Reading a nanobody interface with an AcrR family regulator

The target is an AcrR family transcriptional regulator from Helcobacillus, or possibly one domain of it. The binder is a nanobody, numbered sequentially along its chain rather than by an antibody scheme. All structures and binding effects here are model predictions, not experimental findings.

Target sequence: MPKIVDHDQRRSEIADATIRVIARDGIQRTSVRAVLAETGMSSGALRHYFPSHTDLLRFASIHLNARSEGRVRTARLAGHRSPADQVIAMCEALLPLDEPRREDIRAYAQLAALDGADAQYRADAAPGVGRLARICVELLDPSGRLPEDRRRILADRLHWALDGIAAQEVLFPGHMNAATMRSALREVIEDLVREIEAAAAR

Starting design: QVQLVEYGGGSVQAGGYLRLSCVASGSISGLNYMGWYRQAPGKERELVASITKFNVKNYADSVKGRFTISRDNAKNTVYLQMNSLKPEDTAVYYCAAAEGIIDGPPYWGQGTQVTVSS

Predicted complex (target, then binder):
């Protein structure tokens, strides 16, 4: 089979490796040398794709967001028995329920903690969880039964719950198991549904 | 408005291969997410493979190593190369697309039947 050079695939592989280093060792220890060791590449080969370390970290941040949001889109498009089940699956895509998702959350926290170094990195690393939460409330209330200010508040509550679970895993790894996280999420979503139904009865 | 048309479905024997394509047309400014989903009778629609404009690929575990997704952004076309086909791959295969990765409405094709006989 003839080999077709896929430079986009190579960039994605380098970004995946860089994310692993960030998640494992932290952003401060994610040197060019550490990335070379993780990828097995020569310095010249790496520089071909990413002329500077800054370029590499920026692309890793963008790639991390795309990785996480792709899981959310996939969960949204899969078949579900109810809007609540759809929303639960979308939120679970961003929870630390397995090692790949834990890796993403740890890398994300490291990139987000880069507040004083570069505003563009912070902007590129900014979580989409608030946007996810707004989409989730829209899916739970498609006819717009809630007033706009209530929809915003419900979205904020979901957003903060998801952030709280993620932060707990970063600060205290393994303290909360997957079953507990799933149960907590389900209760949050059920509370939102009840409030939407109560507002509709008004 | 975006229209998706699937090509390449059909019947093959187990161990065979097929290549699906999906061409997007209409009012397109950019499709950040494209993918293939399938639905067998009595089952929920499930992911087969997806690809973002940043070349982030995702595969169902059942097809990893056998199926390859790719896209041609210039033609707004996504491909699915299906190798080592099994009878359990029998389903209607749907192309999906969206302008945003997580936001905005999804677009669906009409589906193309893939049948793998033993």
């Amino acid at each position: 089979m003839p080999k077709i050079v896929d430079h986009d695939q190579r960039r994605s592989e380098i970004a995946d490796a860089t994310i692993r280093v960030i998640a494992r060792d932290g952003i401060q220890r994610t040197s060019v040398r550490a990335v070379l060791a993780e990828t097995g590449m020569s310095s010249g080969a790496l520089r071909h794709y990413f002329p500077s370390h800054t370029d590499l970290l920026r692309f890793a941040s963008i790639h991390l967001n795309a990785r996480s949001e792709g899981r959310v889109r996939t969960a949204r498009l899969a078949g579900h028995r109810s809007p609540a089940d759809q929303v639960i699956a979308m939120c679970e895509a961003l929870l630390p329920l397995d090692e790949p998702r834990r890796e993403d959350i740890r890398a994300y926290a490291q990139l987000a903690a880069l507040d004083g170094a570069d505003a563009q990195y912070r902007a590129d690393a900014a979580p989409g969880v608030g946007r996810l939460a707004r989409i989730c409330v829209e899916l739970l209330d498609p006819s717009g039964r809630l007033p706009e200010d209530r929809r915003r508040i419900l979205a904020d509550r979901l957003h903060w719950a998801l952030d709280g679970i993620a932060a707990q895993e970063v600060l205290f790894p393994g303290h909360m198991n997957a079953a507990t996280m799933r149960s907590a999420l389900r209760e949050v979503i059920e509370d939102l549904v009840r409030e939407i139904e109560a507002a509709a009865a008004r | 408005q975006v229209q998706l048309v699937e090509y390449g479905g059909g019947s093959v024997q187990a161990g065979g291969y097929l290549r699906l394509s999906c061409v997007a047309s209409g009012s397109i400014s950019g499709l950040n997410y494209m993918g293939w989903y399938r639905q067998a009778p009595g089952k929920e629609r499930e992911l087969v493979a997806s690809i973002t404009k940043f070349n982030v690929k995702n595969y169902a575990d059942s097809v990893k190593g056998r199926f390859t997704i790719s896209r041609d952004n210039a033609k707004n076309t996504v491909y699915l190369q299906m190798n080592s086909l099994k009878p359990e791959d029998t389903a209607v295969y749907y192309c999906a697309a969206a302008e945003g990765i997580i936001d905005g409405p999804p677009y669906w094709g009409q589906g193309t039947q893939v049948t793998v006989s033993s």

The starting design lies along a helical stretch of the target. Binder Tyr33, in CDR1, packs against target Arg73 and Leu77 and hydrogen-bonds to Thr74. Framework residues Tyr37, Glu44, Arg45, Leu47 and Trp108 gather around target Thr74, Leu77 and Gly79. CDR2 meets target Ile62, His63, Ala66 and Arg67, and reaches Asp8 and Gln9 near the N-terminus. CDR3 offers backbone hydrogen bonds to target Arg73 and Arg76, while its Ile102 rests against Glu69, Val72 and Ile135.

Each trial mutates the binder and is compared with the incumbent, the best design so far.

Trial 1. Summary for D103R: a predicted setback. This CDR3 position keeps its backbone hydrogen bond to target Arg73, but now puts a positive charge near target Arg131. Binder Ile101 also loses contact with target Ala66. An acidic side chain probably suits this arginine-rich neighborhood better. The starting design remains the incumbent.

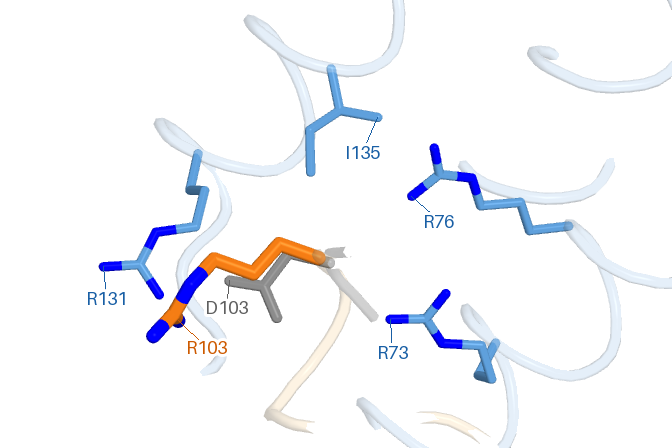
D103R near target Arg73, Arg76 and Arg131, with the old side chain gray, the new one orange and target residues blue. Throughout, dashed lines are the polar contacts of just the one model drawn; the text counts only contacts that most of the models share.

Trial 2. Status of F54Q+I101E+I102W: predicted affinity falls far below the incumbent's. Previously, CDR2's Phe54 packed against target Ile62, and the two CDR3 isoleucines covered Ala66, Glu69, Val72 and Ile135. The variant has no reliable pose, so its contacts cannot be read. Lost nonpolar surface, a new acid near target Glu69 and the bulk of tryptophan are all possible causes. All three mutations are discarded.

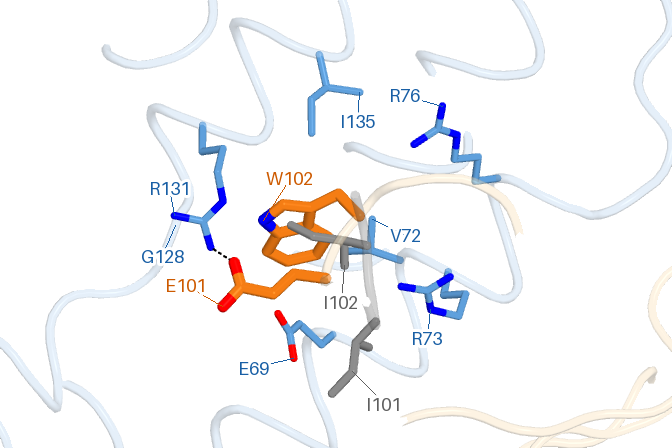
I101E and I102W among target Glu69, Val72, Arg73 and Ile135.

Trial 3. Swapping in A98P+G100S is expected to leave a much weaker binder, and the pair is set aside. In the incumbent's CDR3, Ala98 grazes target Arg73 and the Gly100 backbone hydrogen-bonds to it. The model cannot place the variant with confidence. Both mutations restrict backbone freedom, so either might disturb the loop's shape.

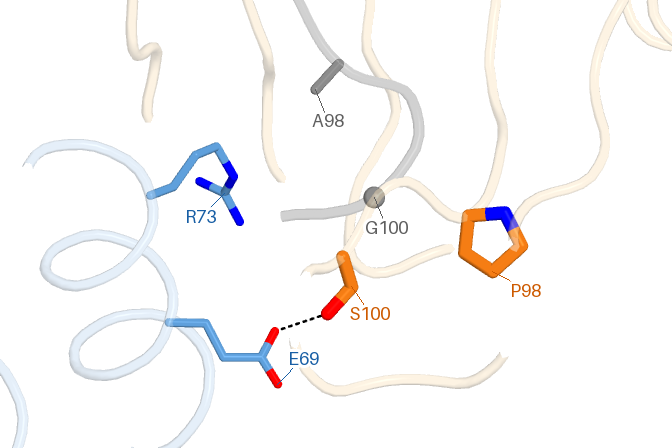
A98P and G100S beside target Glu69 and Arg73.

Trial 4. The Y33K+S50P+F54L variant is dropped, with far worse predicted binding and no dependable pose. Lysine replaces the ring that lay on target Arg73 and Leu77, introducing like charge there. Proline removes a backbone NH at CDR2's Ser50, which only brushed target Thr74, and leucine offers target Ile62 less surface than phenylalanine. Their separate effects are unknown.

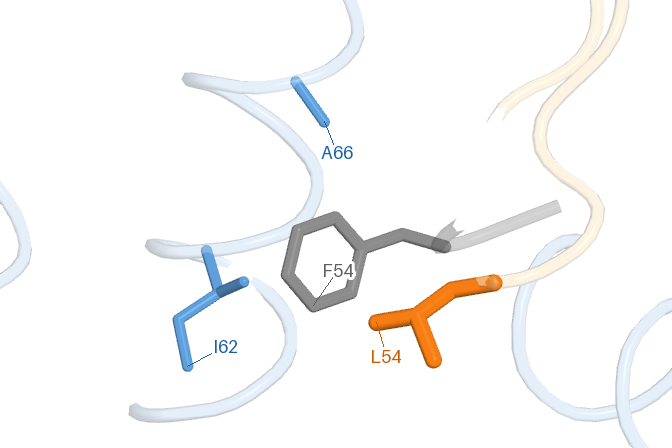
F54L near target Ile62 and Ala66, with the variant laid onto the earlier design's pose.

Trial 5. The binder bearing T52L is predicted to stick to the target better than the incumbent. In CDR2, Thr52 made only glancing contact with target Ala66, whereas Leu52 packs against Gly70. Alanine and glycine leave room on a helix face, and a longer nonpolar side chain plausibly fills it. This variant becomes the incumbent.

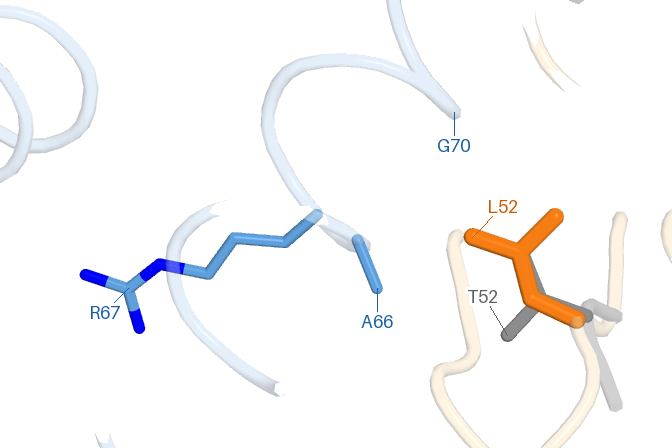
T52L facing target Ala66, Arg67 and Gly70.

Trial 6. In the model, L52H+N55G+I102L seems strongly unfavorable to binding. The pose shifts, with His52 meeting target Ile62 instead of Gly70. Gly55 gives up the asparagine's contacts with target Asp8 and Ser12 and only skims Phe59. Leu102 still touches target Glu69 and Val72, but trades Ile135 and the hydrogen bonds to Arg73 and Arg76 for contact with Gly128. Binder Tyr33 loses its hold on target Arg73, Thr74 and Leu77, which new contacts from Tyr37 and Val56 apparently cannot offset. The incumbent stays.

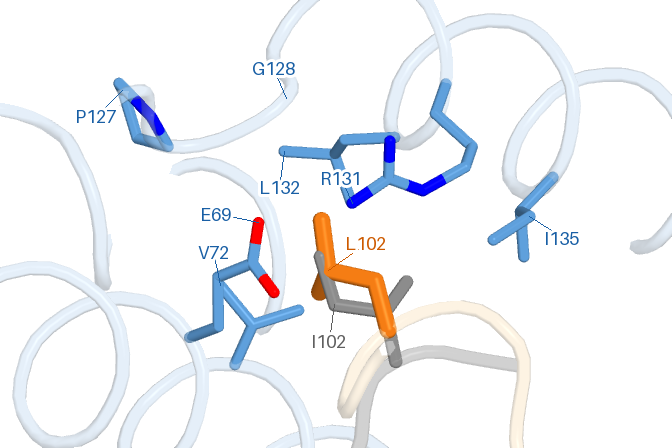
I102L among target Glu69, Val72, Gly128 and Ile135.

Trial 7. Summary for F54I+G100L: a large predicted setback, with no trustworthy pose. The incumbent's Phe54 lies against target Phe59 and Ile62, and its Gly100 backbone bonds to Arg73. Isoleucine may cover that hydrophobic patch less well, or leucine may crowd CDR3. Neither is kept.

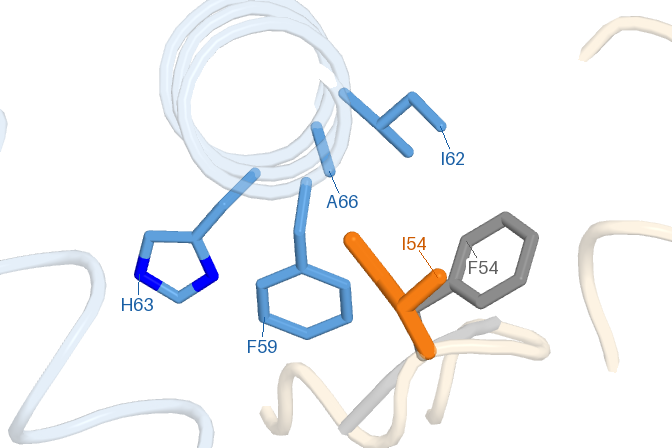
F54I near target Phe59, Ile62, His63 and Ala66.

Trial 8. Status of I101Y+P105T: predicted affinity improves over the incumbent. Tyr101 retains the isoleucine's packing on target Glu69 and its backbone bond to Arg73, and also reaches Arg131. Aromatic rings often lie well against arginine. Binder Ile102 gains target Leu132, although hydrogen bonds from Tyr37, Ile102 and Asp103 disappear. Position 105 has no persistent target contact before or after, which makes tyrosine the more visible explanation, but replacing proline could also reshape CDR3. Both mutations carry forward.

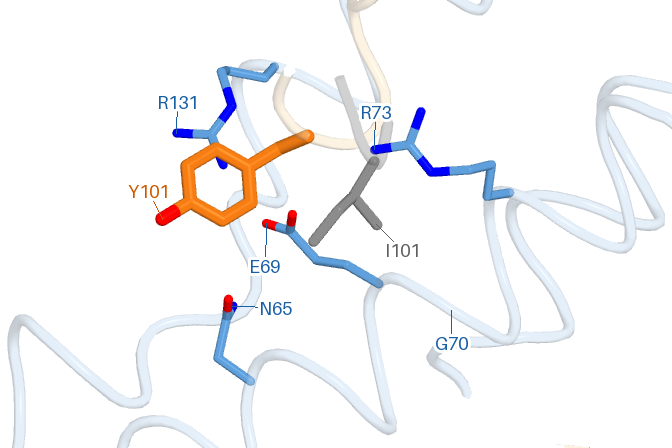
I101Y beside target Glu69, Arg73 and Arg131.

Trial 9. Swapping in Y33K+V56G+I102K should, by prediction, leave a far weaker binder. The mutations remove Tyr33's ring from target Arg73 and Leu77, Val56's packing from His63, and Ile102's from Val72 and Leu132. No convincing pose emerges. Two lysines facing a partly hydrophobic, arginine-rich surface are a plausible liability, though neither is tested alone. The incumbent is unchanged.

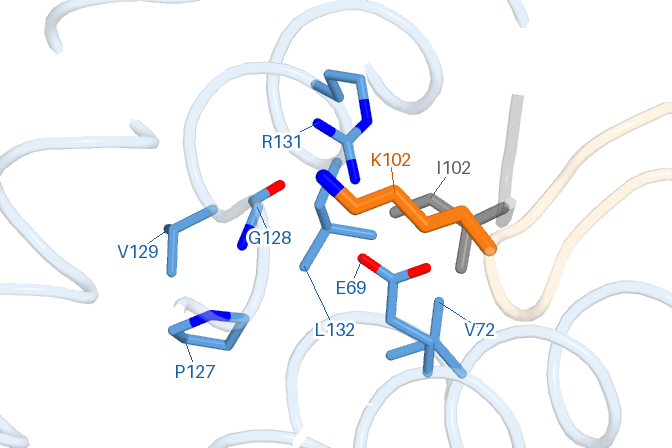
I102K near target Glu69, Val72, Arg131 and Leu132, with the variant laid onto the earlier design's pose.

Trial 10. The I102T variant is dropped, as it is computed to bind worse. Ile102 packed against target Glu69, Val72 and Leu132, with a backbone bond to Arg76. Thr102 touches only Glu69, to which its backbone now hydrogen-bonds. Both side chains are beta-branched, so the loss likely reflects threonine's smaller size and greater polarity in a hydrophobic recess.

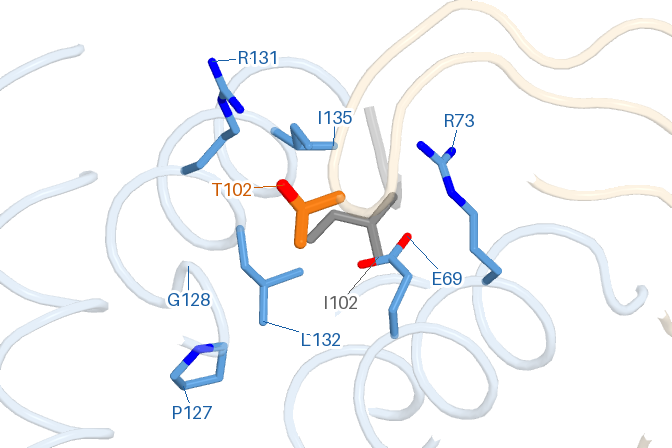
I102T among target Glu69, Arg73, Leu132 and Ile135.

Trial 11. The binder bearing L52I+G100D is expected to stick less well than the incumbent. Ile52 packs on target Ala66 rather than Gly70. Asp100 preserves the backbone bond to target Arg73 but forms no salt bridge with it, and binder Ile102 loses target Glu69. Altered branching at 52 or reduced flexibility at 100 could be responsible. The pair is rejected.

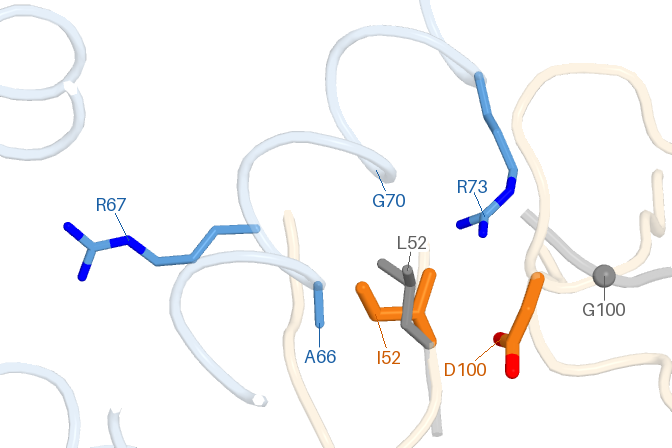
L52I and G100D near target Ala66, Gly70 and Arg73.

Trial 12. It seems from the model that L31I+K53R+P106A is favorable to binding. In CDR2, Lys53 had no lasting target contact. Arg53 hydrogen-bonds to target Asn65, packs on Ala66 and forms a salt bridge with Glu69, despite sitting near the positive Arg73. CDR1 position 31 stays off the interface, and CDR3's Ala106 largely gives up proline's packing on target Leu77. Binder Asn32 gains a hydrogen bond to target Arg73, and Tyr37 and Ser50 gain bonds to Thr74, while Leu52 leaves Gly70 and Ile102 leaves Glu69. Arginine's ability to engage several partners is an attractive explanation, but it is not isolated. All three mutations enter the incumbent.

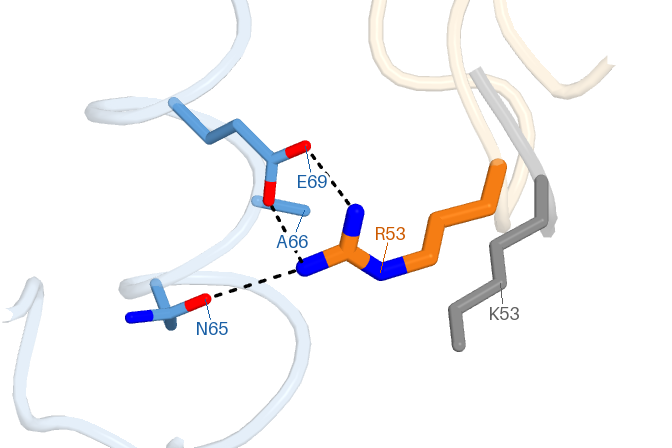
K53R facing target Asn65, Ala66 and Glu69.

Trial 13. Summary for A98P: a large predicted setback. Pro98 packs against target Arg73 more fully than alanine did, and binder Leu52 and Asn55 pick up target Gly70 and Asp6. However, binder Asn32, Ser50 and Arg53 lose their hydrogen bonds to target Arg73, Thr74 and Asn65, respectively. Proline at the base of CDR3 probably distorts the wider fit, and may have been enough to spoil trial 3. Ala98 stays.

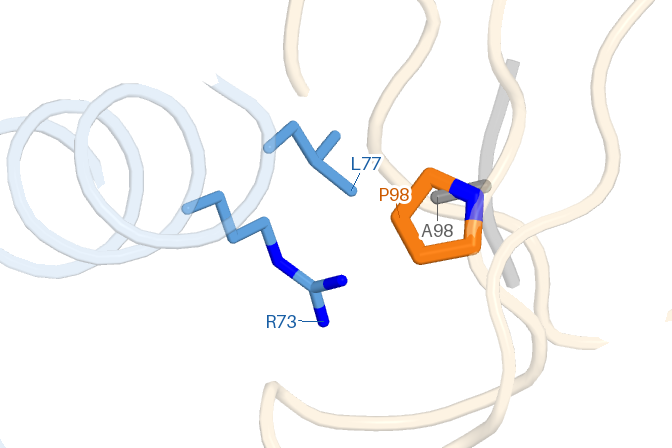
A98P beside target Arg73 and Leu77.

Trial 14. Status of G100D+Y101L: predicted affinity is diminished versus the incumbent. Asp100 loses glycine's backbone bond to target Arg73. Leu101 makes such a bond instead, but lacks tyrosine's packing on Glu69, Arg131 and Ile135. Binder Ala98 and Ile102 gain packing, while Asn32 and Ser50 lose hydrogen bonds and Leu52 loses target Glu69. The missing ring may matter, but G100D also appeared in the unsuccessful trial 11, so the blame cannot be assigned. Neither is retained.

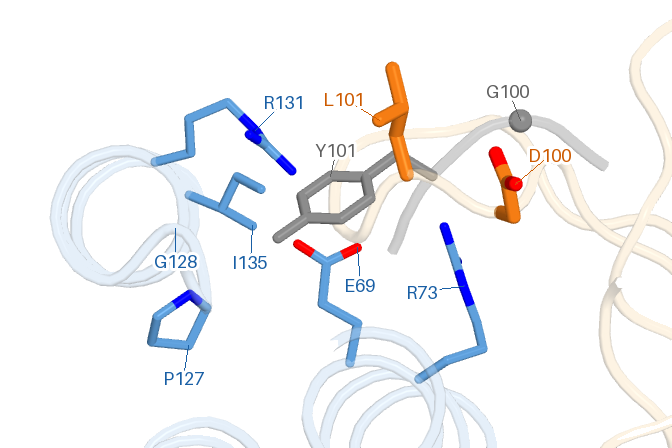
G100D and Y101L near target Glu69, Arg73, Arg131 and Ile135.

Trial 15. Swapping in D103S is predicted to leave a weaker binder, so Asp103 remains. Serine touches target Ile135 just as aspartate did, and local contacts do not explain the result. Farther away, binder Ser50 loses its bond to target Thr74, and Leu52 exchanges Ala66 and Glu69 for Gly70. Taken with trial 1, this suggests that negative charge at 103 helps near the target's arginines, even without a salt bridge.

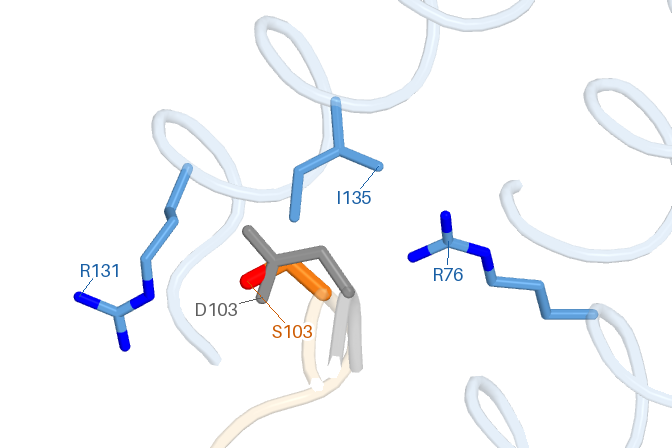
D103S near target Arg76, Arg131 and Ile135.

The best design is the trial 12 variant, which carries L31I+T52L+K53R+I101Y+P105T+P106A. It is predicted to bind far better than the start, and its interface is modelled with confidence.

Final design: QVQLVEYGGGSVQAGGYLRLSCVASGSISGINYMGWYRQAPGKERELVASILRFNVKNYADSVKGRFTISRDNAKNTVYLQMNSLKPEDTAVYYCAAAEGYIDGTAYWGQGTQVTVSS

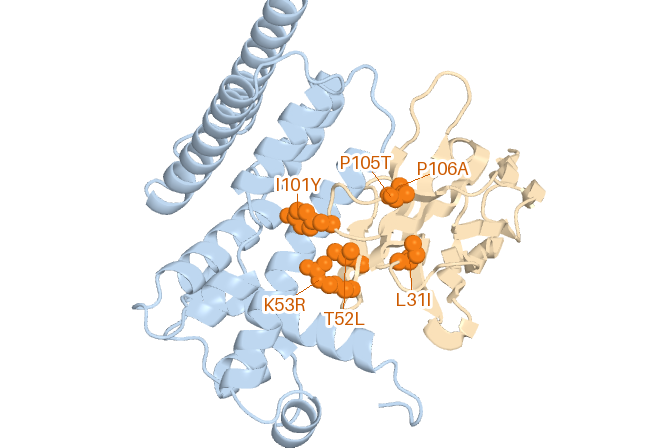
The final complex, with the target pale blue, the binder pale orange and side chains that differ from the start as orange spheres.

What does this target want from a binder? The predictions favor a surface built around target Arg73, Thr74 and Leu77. Binder Tyr33 contacts all three, supported by Asn32, Ser50, the framework and the CDR3 backbone. In CDR2, they favor nonpolar leucine at 52 against the helix face. The best design also has arginine at 53 for target Asn65 and Glu69, and an aromatic at 54 for Phe59 and Ile62. In CDR3, the preferred combination is tyrosine at 101 against target Arg131, hydrophobic isoleucine at 102 against Val72, Leu132 and Ile135, and acidic aspartate at 103.

Single mutations argue against proline at 98, a small polar side chain at 102, and arginine or serine at 103. Replacing Tyr33, Phe54 or Gly100 always accompanies a predicted loss, but only alongside other mutations, so keeping them is a more tentative preference, as are those for Arg53 and Tyr101.